User: How does this starting design, a 70-residue minibinder, sit on its target, an ACT domain-containing protein?

Binder: SDEEFVEFFLNNDEGIVTLQIKNVTKKQSEEVAEEMKDFFGGELSKPLKVEEDKNGRLTWTYKIKLPDDN

Target: MPTTQQLVINAESKPGALARVASVLGAAGVNIKAFSAPEVSGRGKLRLVVSDLEKAREALKAEKLRFREETVLVLSLENKPGALGLVAKHLKEARINVICGYCTPSREGRRAIVVLTVSNTPKALEVLRGESLDEF

A model of the two together, with the target as the first chain:
Amino acid sequence: MPTTQQLVINAESKPGALARVASVLGAAGVNIKAFSAPEVSGRGKLRLVVSDLEKAREALKAEKLRFREETVLVLSLENKPGALGLVAKHLKEARINVICGYCTPSREGRRAIVVLTVSNTPKALEVLRGESLDEF
Amino acid sequence: SDEEFVEFFLNNDEGIVTLQIKNVTKKQSEEVAEEMKDFFGGELSKPLKVEEDKNGRLTWTYKIKLPDDN
Repeated sequence: MPTTQQLVINAESKPGALARVASVLGAAGVNIKAFSAPEVSGRGKLRLVVSDLEKAREALKAEKLRFREETVLVLSLENKPGALGLVAKHLKEARINVICGYCTPSREGRRAIVVLTVSNTPKALEVLRGESLDEF
Repeated sequence: SDEEFVEFFLNNDEGIVTLQIKNVTKKQSEEVAEEMKDFFGGELSKPLKVEEDKNGRLTWTYKIKLPDDN
């Protein structure tokens, strides 16, 4: 399935939230496969896709780091002009918002990894069934 | 490993993608924005917005207008 659970941590608190979370997860043997960090003011949400959800949950709870989980789509797209635009067009036509998306910039023949939090995950899966949805 | 992903948001009513590119120079943000513009197949809209946090780290905001449906 091209979906997974993303960890979401409010970064309302102190600066360095990413560094602290990364340290906690690293000590637990958990890799961060993709992330999106909070905005300048520290008022955003830190979003993480991790290698081992159970270990991540346990480690975060042990450190009293509050978090929630949300279902995200993880897409692997060809690195070519318009590839992400086509996905965006399909979602727009279906009236599905991208609440938060993030991706790597394209590189040298690599496929781009795109993580999407959308307003209607089941419908987004249906709409995007023709796209390459390789596991990230 | 420490590669920072580019954030974006899509408003389905306007066909506008908002990009946020963090912890890079202005020149780097322009390069990334051009790559993202190509990846989306749209046009970069003005204005460019930059915000600085208390540590001097910058966030560059760009908007991409997607092509209208044809």

Model: Its first strand pairs with target strand V98 to C103, while binder F8, L10, F39 and F40 cover a hydrophobic patch between that strand and a neighboring helix. All structures and binding effects here are computed, not measured.

User: The first step combines F8I and F39V. Both phenylalanines touch target L84 and V114, among others. What happens?

Model: Predicted affinity is lower than for the start, which remains the running best. The variant has no reliable pose. Smaller side chains may underfill the patch, though neither mutation is isolated.

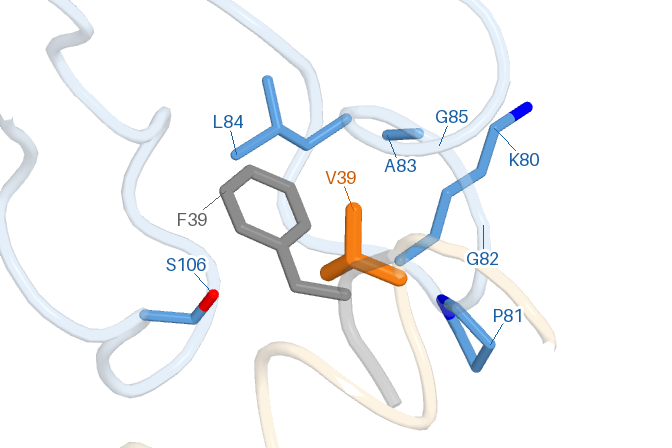
F39V overlaid on the earlier pose near target K80 to G85, with the old side chain gray, the new one orange and target residues blue. Throughout, dashed lines are the polar contacts of just the one model drawn; only those that persist from model to model count as bonds in the text.

User: What about F40S with G41H? F40 rests on target L84, G85 and A88, and G41 grazes target G82.

Model: This pair lowers predicted affinity and leaves the binder's placement uncertain. Lost hydrophobic cover or crowding where the glycine was could be responsible.

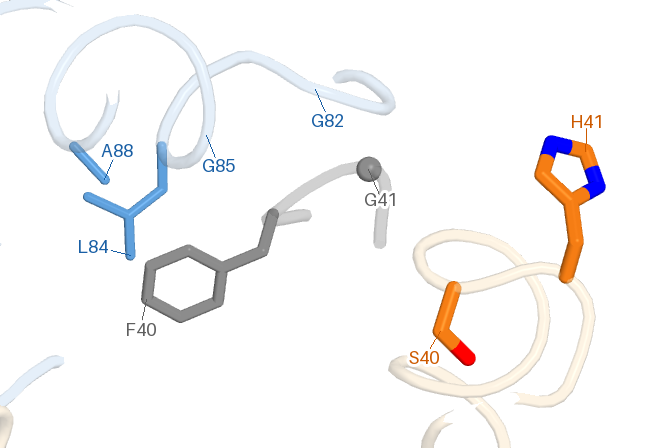
F40S and G41H on the earlier pose, beside target G82, L84, G85 and A88.

User: And V32M, at a helix position without steady target contact?

Model: Predicted affinity is about the same. Methionine reaches target P105 and nearby contacts shift, apparently without net benefit.

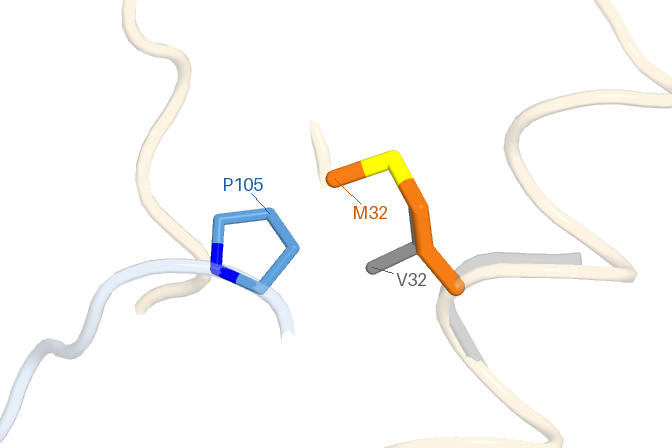
V32M beside target P105.

User: F9W changes a first-strand residue lying against target C100. How does it fare?

Model: There is little change in predicted affinity. Tryptophan hydrogen-bonds to the backbone of target I99, perhaps an even trade for the old packing.

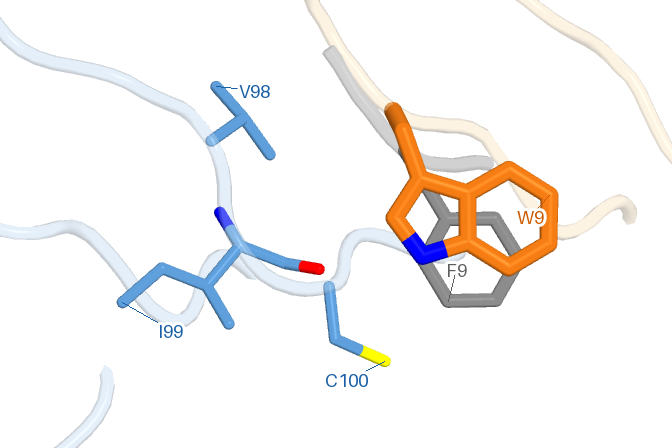
F9W with target V98, I99 and C100.

User: What does E51R do? This third-strand glutamate touches target V40.

Model: It leaves predicted affinity essentially level, so the start stays the running best. Arginine finds no lasting partner, suggesting the old contact matters little.

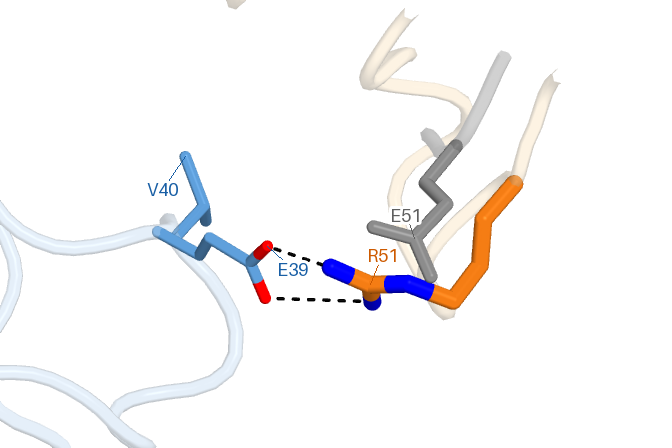
E51R near target E39 and V40.

User: Next is N12A, just past the first strand. The asparagine touches target K92 and hydrogen-bonds to target R95 and N97.

Model: Predicted affinity is much higher, and this becomes the running best. Alanine nestles against target K92, R95 and I96, keeping the backbone bond to N97. Binder D13 gains a salt bridge to target R95, and binder P67 a backbone hydrogen bond to target K92. The smaller residue probably lets the loop settle more snugly.

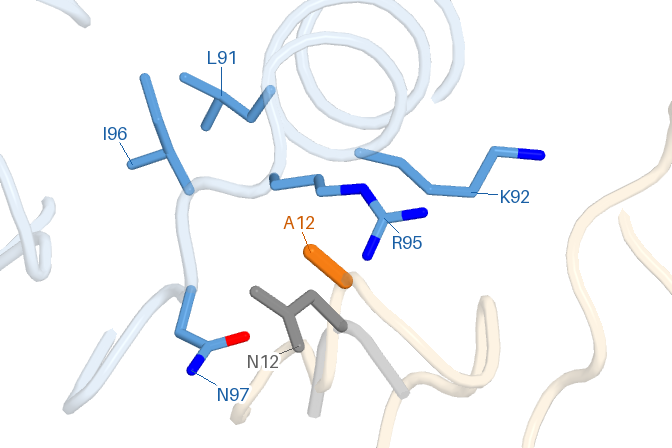
N12A among target K92, R95, I96 and N97.

User: With A12 carried forward, what about V6N and N11T? V6 pairs backbones with target C103, and N11 brushes target N97.

Model: Together they give far lower predicted affinity, with no dependable pose. Asparagine favors strands less than valine and may disturb the pairing, but N11T could contribute.

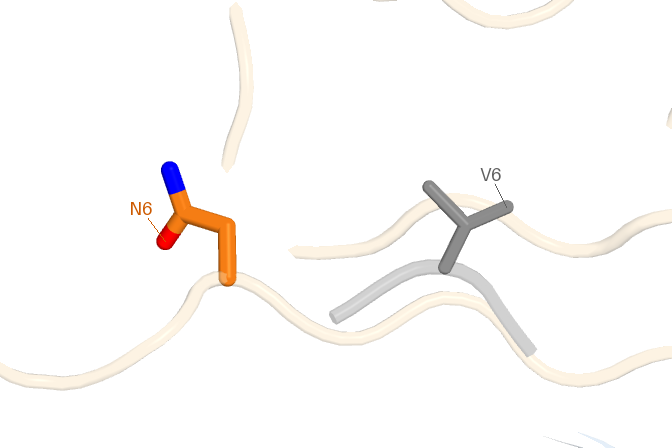
V6N overlaid on the earlier pose.

User: How about L10A with K54Q? L10 contacts target A88 and V98, while loop residue K54 has no regular partner.

Model: Predicted affinity ends up much lower. A10 still pairs with target V98 but no longer reaches A88, and contacts elsewhere disappear. A hydrophobic gap is a plausible cause, although the mutations are not separated.

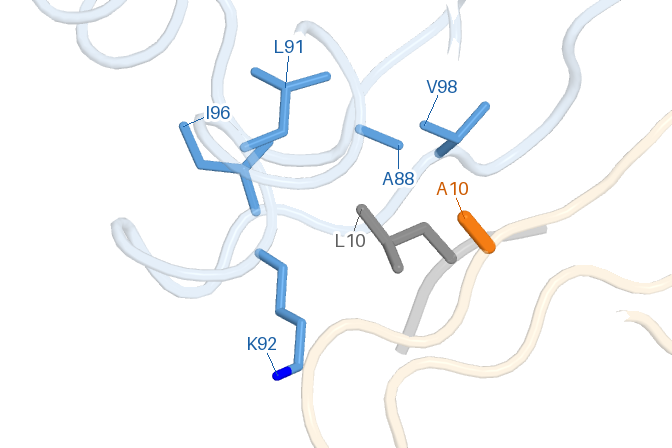
L10A facing target A88, L91 and V98.

User: This step joins E4L and F39I. E4 skims target C103 and T104; F39 lies against target L77, A83, L84 and A112.

Model: The result is lower predicted affinity. L4 makes no steady contact. I39 keeps the backbone bonds to target G82 through G85 but packs only against L84, so lost aromatic bulk may matter.

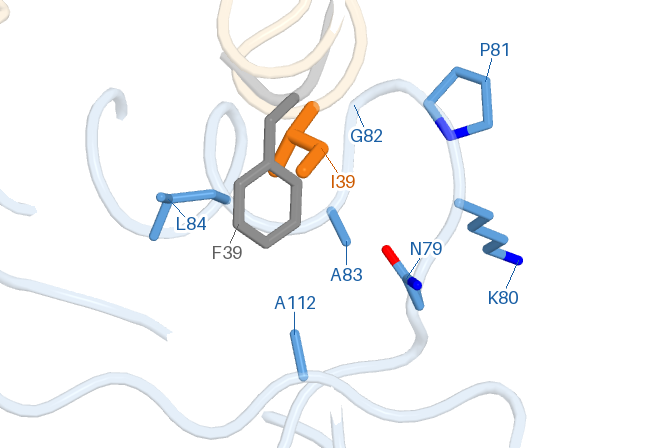
F39I near target A83, L84 and A112.

User: And D13T with D38P? D13 forms the salt bridge to target R95, and D38 bonds to target G82 through the backbone.

Model: Predicted affinity is far lower. The G82 bond survives, but the salt bridge goes. That loss, proline straining the binder's helix, or both might explain it.

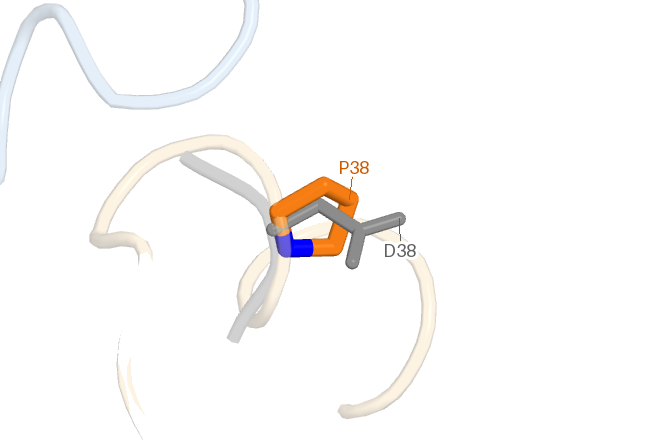
D38P in the binder.

User: What if F39, on target L77, A83, L84 and A112, takes the mutation F39W?

Model: Predicted affinity hardly moves, so F39 stays. Tryptophan keeps those contacts, adds target C103 and V114, and hydrogen-bonds to the backbone of target E78. The pocket seems to accept a larger ring without rewarding it.

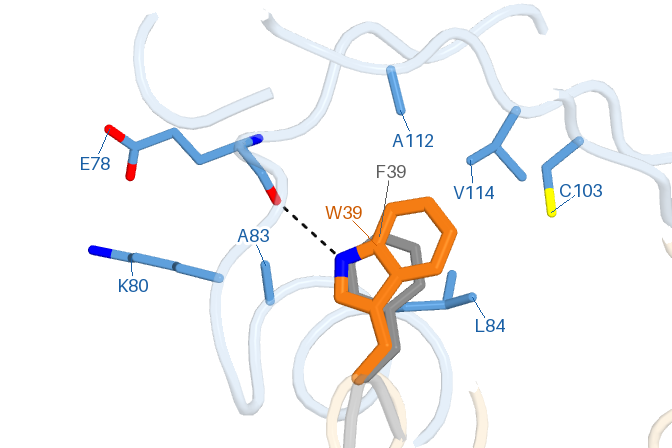
F39W among target E78, L84, C103 and V114.

User: L10R replaces the leucine against target A88 and V98. What follows?

Model: Much lower predicted affinity follows, and no pose is trustworthy. Burying a charge here is probably costly. Like the variant carrying L10A, this suggests the site needs hydrophobic bulk.

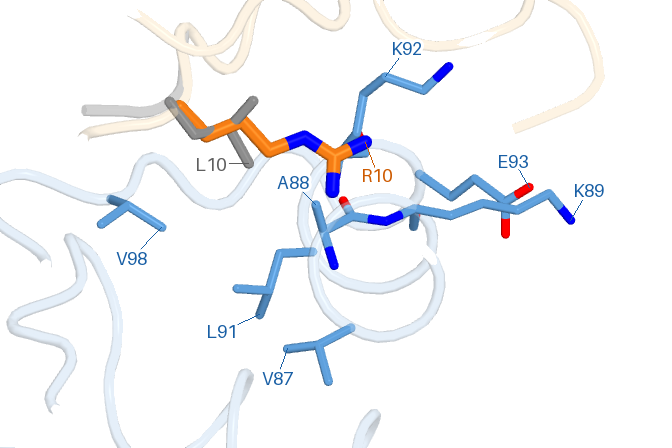
L10R on the earlier pose, near target A88, K92 and V98.

User: Does K54R matter, given that the lysine has no steady contact?

Model: Predicted affinity is effectively unchanged. Arginine touches target S13 and hydrogen-bonds to its backbone, but such a peripheral bond may offer little over water.

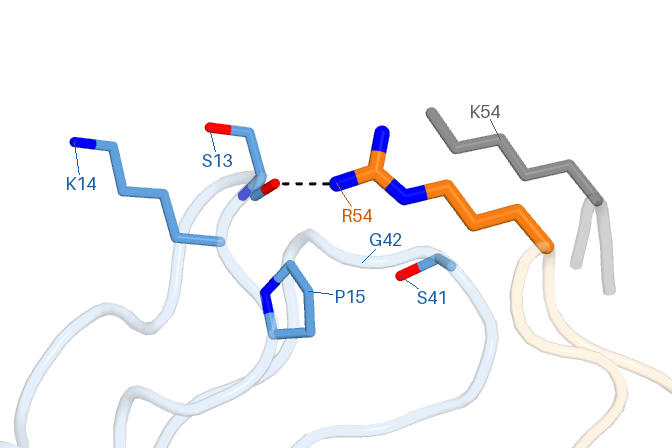
K54R near target S13, K14 and P15.

User: What about F8N? F8 pairs with target G101 and contacts target L84, V98, Y102, V114 and L116.

Model: That makes predicted affinity far lower. The binder cannot be placed confidently, likely because a small polar amide suits this hydrophobic pocket poorly.

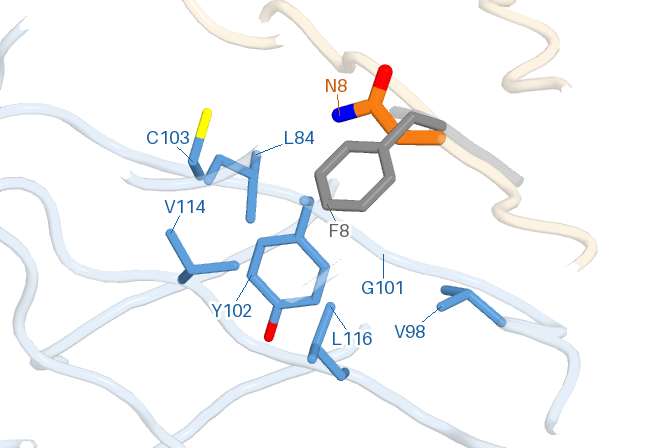
F8N on the earlier pose, facing target L84, V98, V114 and L116.

User: And F8S, replacing the same ring in that pocket?

Model: Again predicted affinity is much lower, without a reliable pose. Together with F8N and the variant carrying F8I, this points to a need for a large nonpolar side chain.

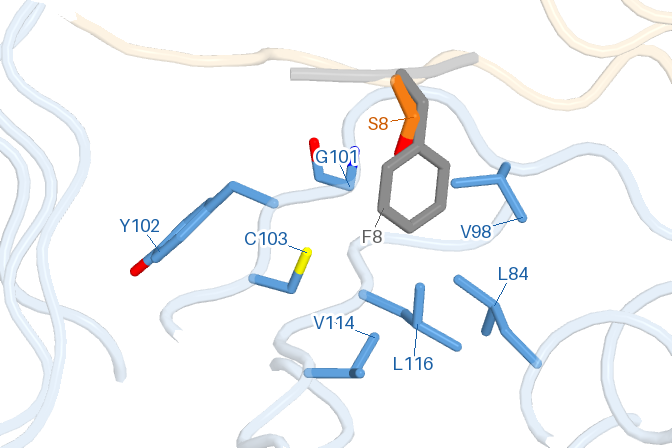
F8S on the earlier pose, near target L84, G101 and Y102.

User: Next come E4Q and D53R. E4 lightly touches target C103 and T104, and third-strand D53 grazes target S41.

Model: Predicted affinity holds roughly steady. Neither new residue keeps a target contact, and binder E3 loses its salt bridge to target R107, which suggests these interactions are dispensable.

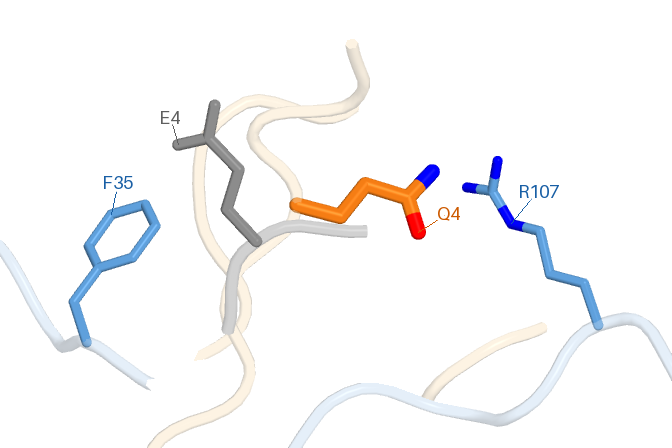
E4Q with target F35 and R107.

User: What of E3D with E7L? E3 makes that bridge to target R107, and first-strand E7 hydrogen-bonds to target S36.

Model: Predicted affinity is higher, and both join N12A in the running best. D3 has no stable partner, while L7 only brushes target S36, E39 and C100 to Y102. These contacts don't explain the gain. Removing a negative charge near target E39 might help, but neither mutation can be credited alone.

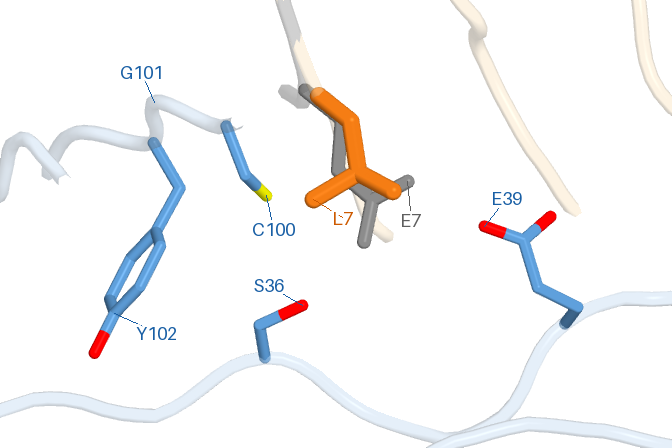
E7L near target S36, E39 and C100 to Y102.

User: From there, how do F40Y and D69I fare? F40 touches target L84 and A88; D69 forms a salt bridge with target K92, close to E93.

Model: They leave predicted affinity far lower and the pose unresolved. Tyrosine's hydroxyl may fit badly against the target helix, or the lost charge may matter.

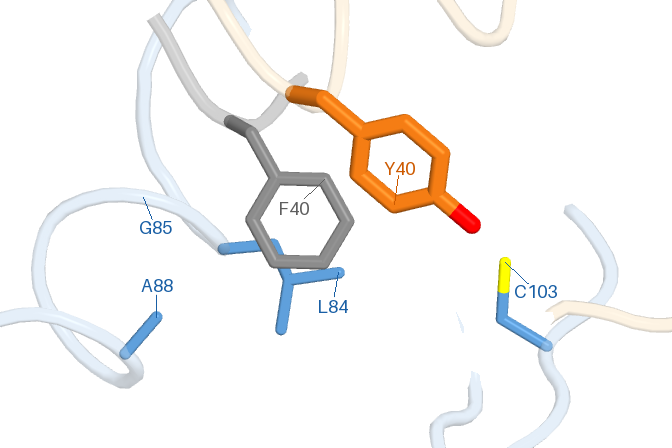
F40Y on the earlier pose, beside target L84, G85 and A88.

User: And K22F? This second-strand lysine touches target V40 and forms a salt bridge with target E39.

Model: Higher predicted affinity makes this the running best. F22 lies on target P38 and V40, binder L7 now packs against target P38 and C100, and binder F5 reaches target S36. A hydrophobic cluster seems to suit this target loop better than the salt bridge.

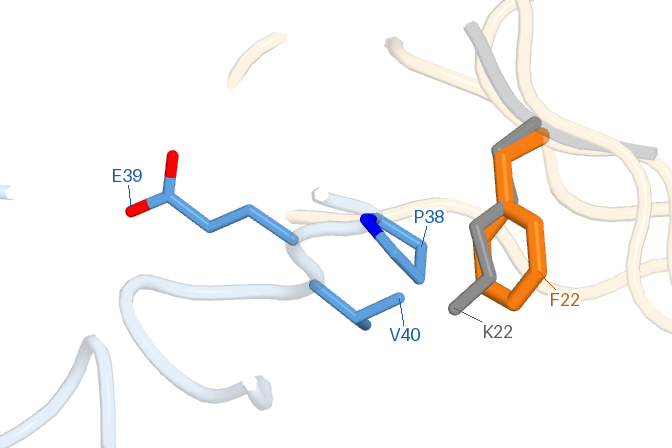
K22F beside target P38, E39 and V40.

User: Which design is best overall?

Model: The one carrying E3D, E7L, N12A and K22F, whose predicted affinity is much higher than the start's and whose interface is confidently modelled.

Its sequence: SDDEFVLFFLNADEGIVTLQIFNVTKKQSEEVAEEMKDFFGGELSKPLKVEEDKNGRLTWTYKIKLPDDN

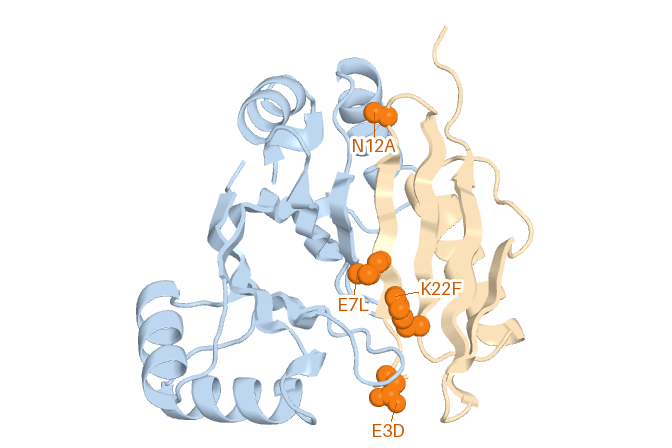
The final complex, with the target pale blue, the binder pale orange and side chains that differ from the start as orange spheres.

User: What does this target want from a binder?

Model: The predictions favor a strand paired with target V98 and G101, and a helix end bonded to the backbone of target G82 through G85. Hydrophobic binder residues carry the core: phenylalanine at 8 and 40, leucine at 10, and phenylalanine or tryptophan at 39. Around it, they favor a small alanine at 12, with D13 facing target R95, and nonpolar F22 and L7 against target P38.

They disfavor small polar residues at binder position 8 and arginine at 10. Paired mutations also caution, less conclusively, against shrinking 10 or 39, serine or tyrosine at 40, asparagine at 6 and proline at 38. Extra peripheral contacts bring little predicted benefit.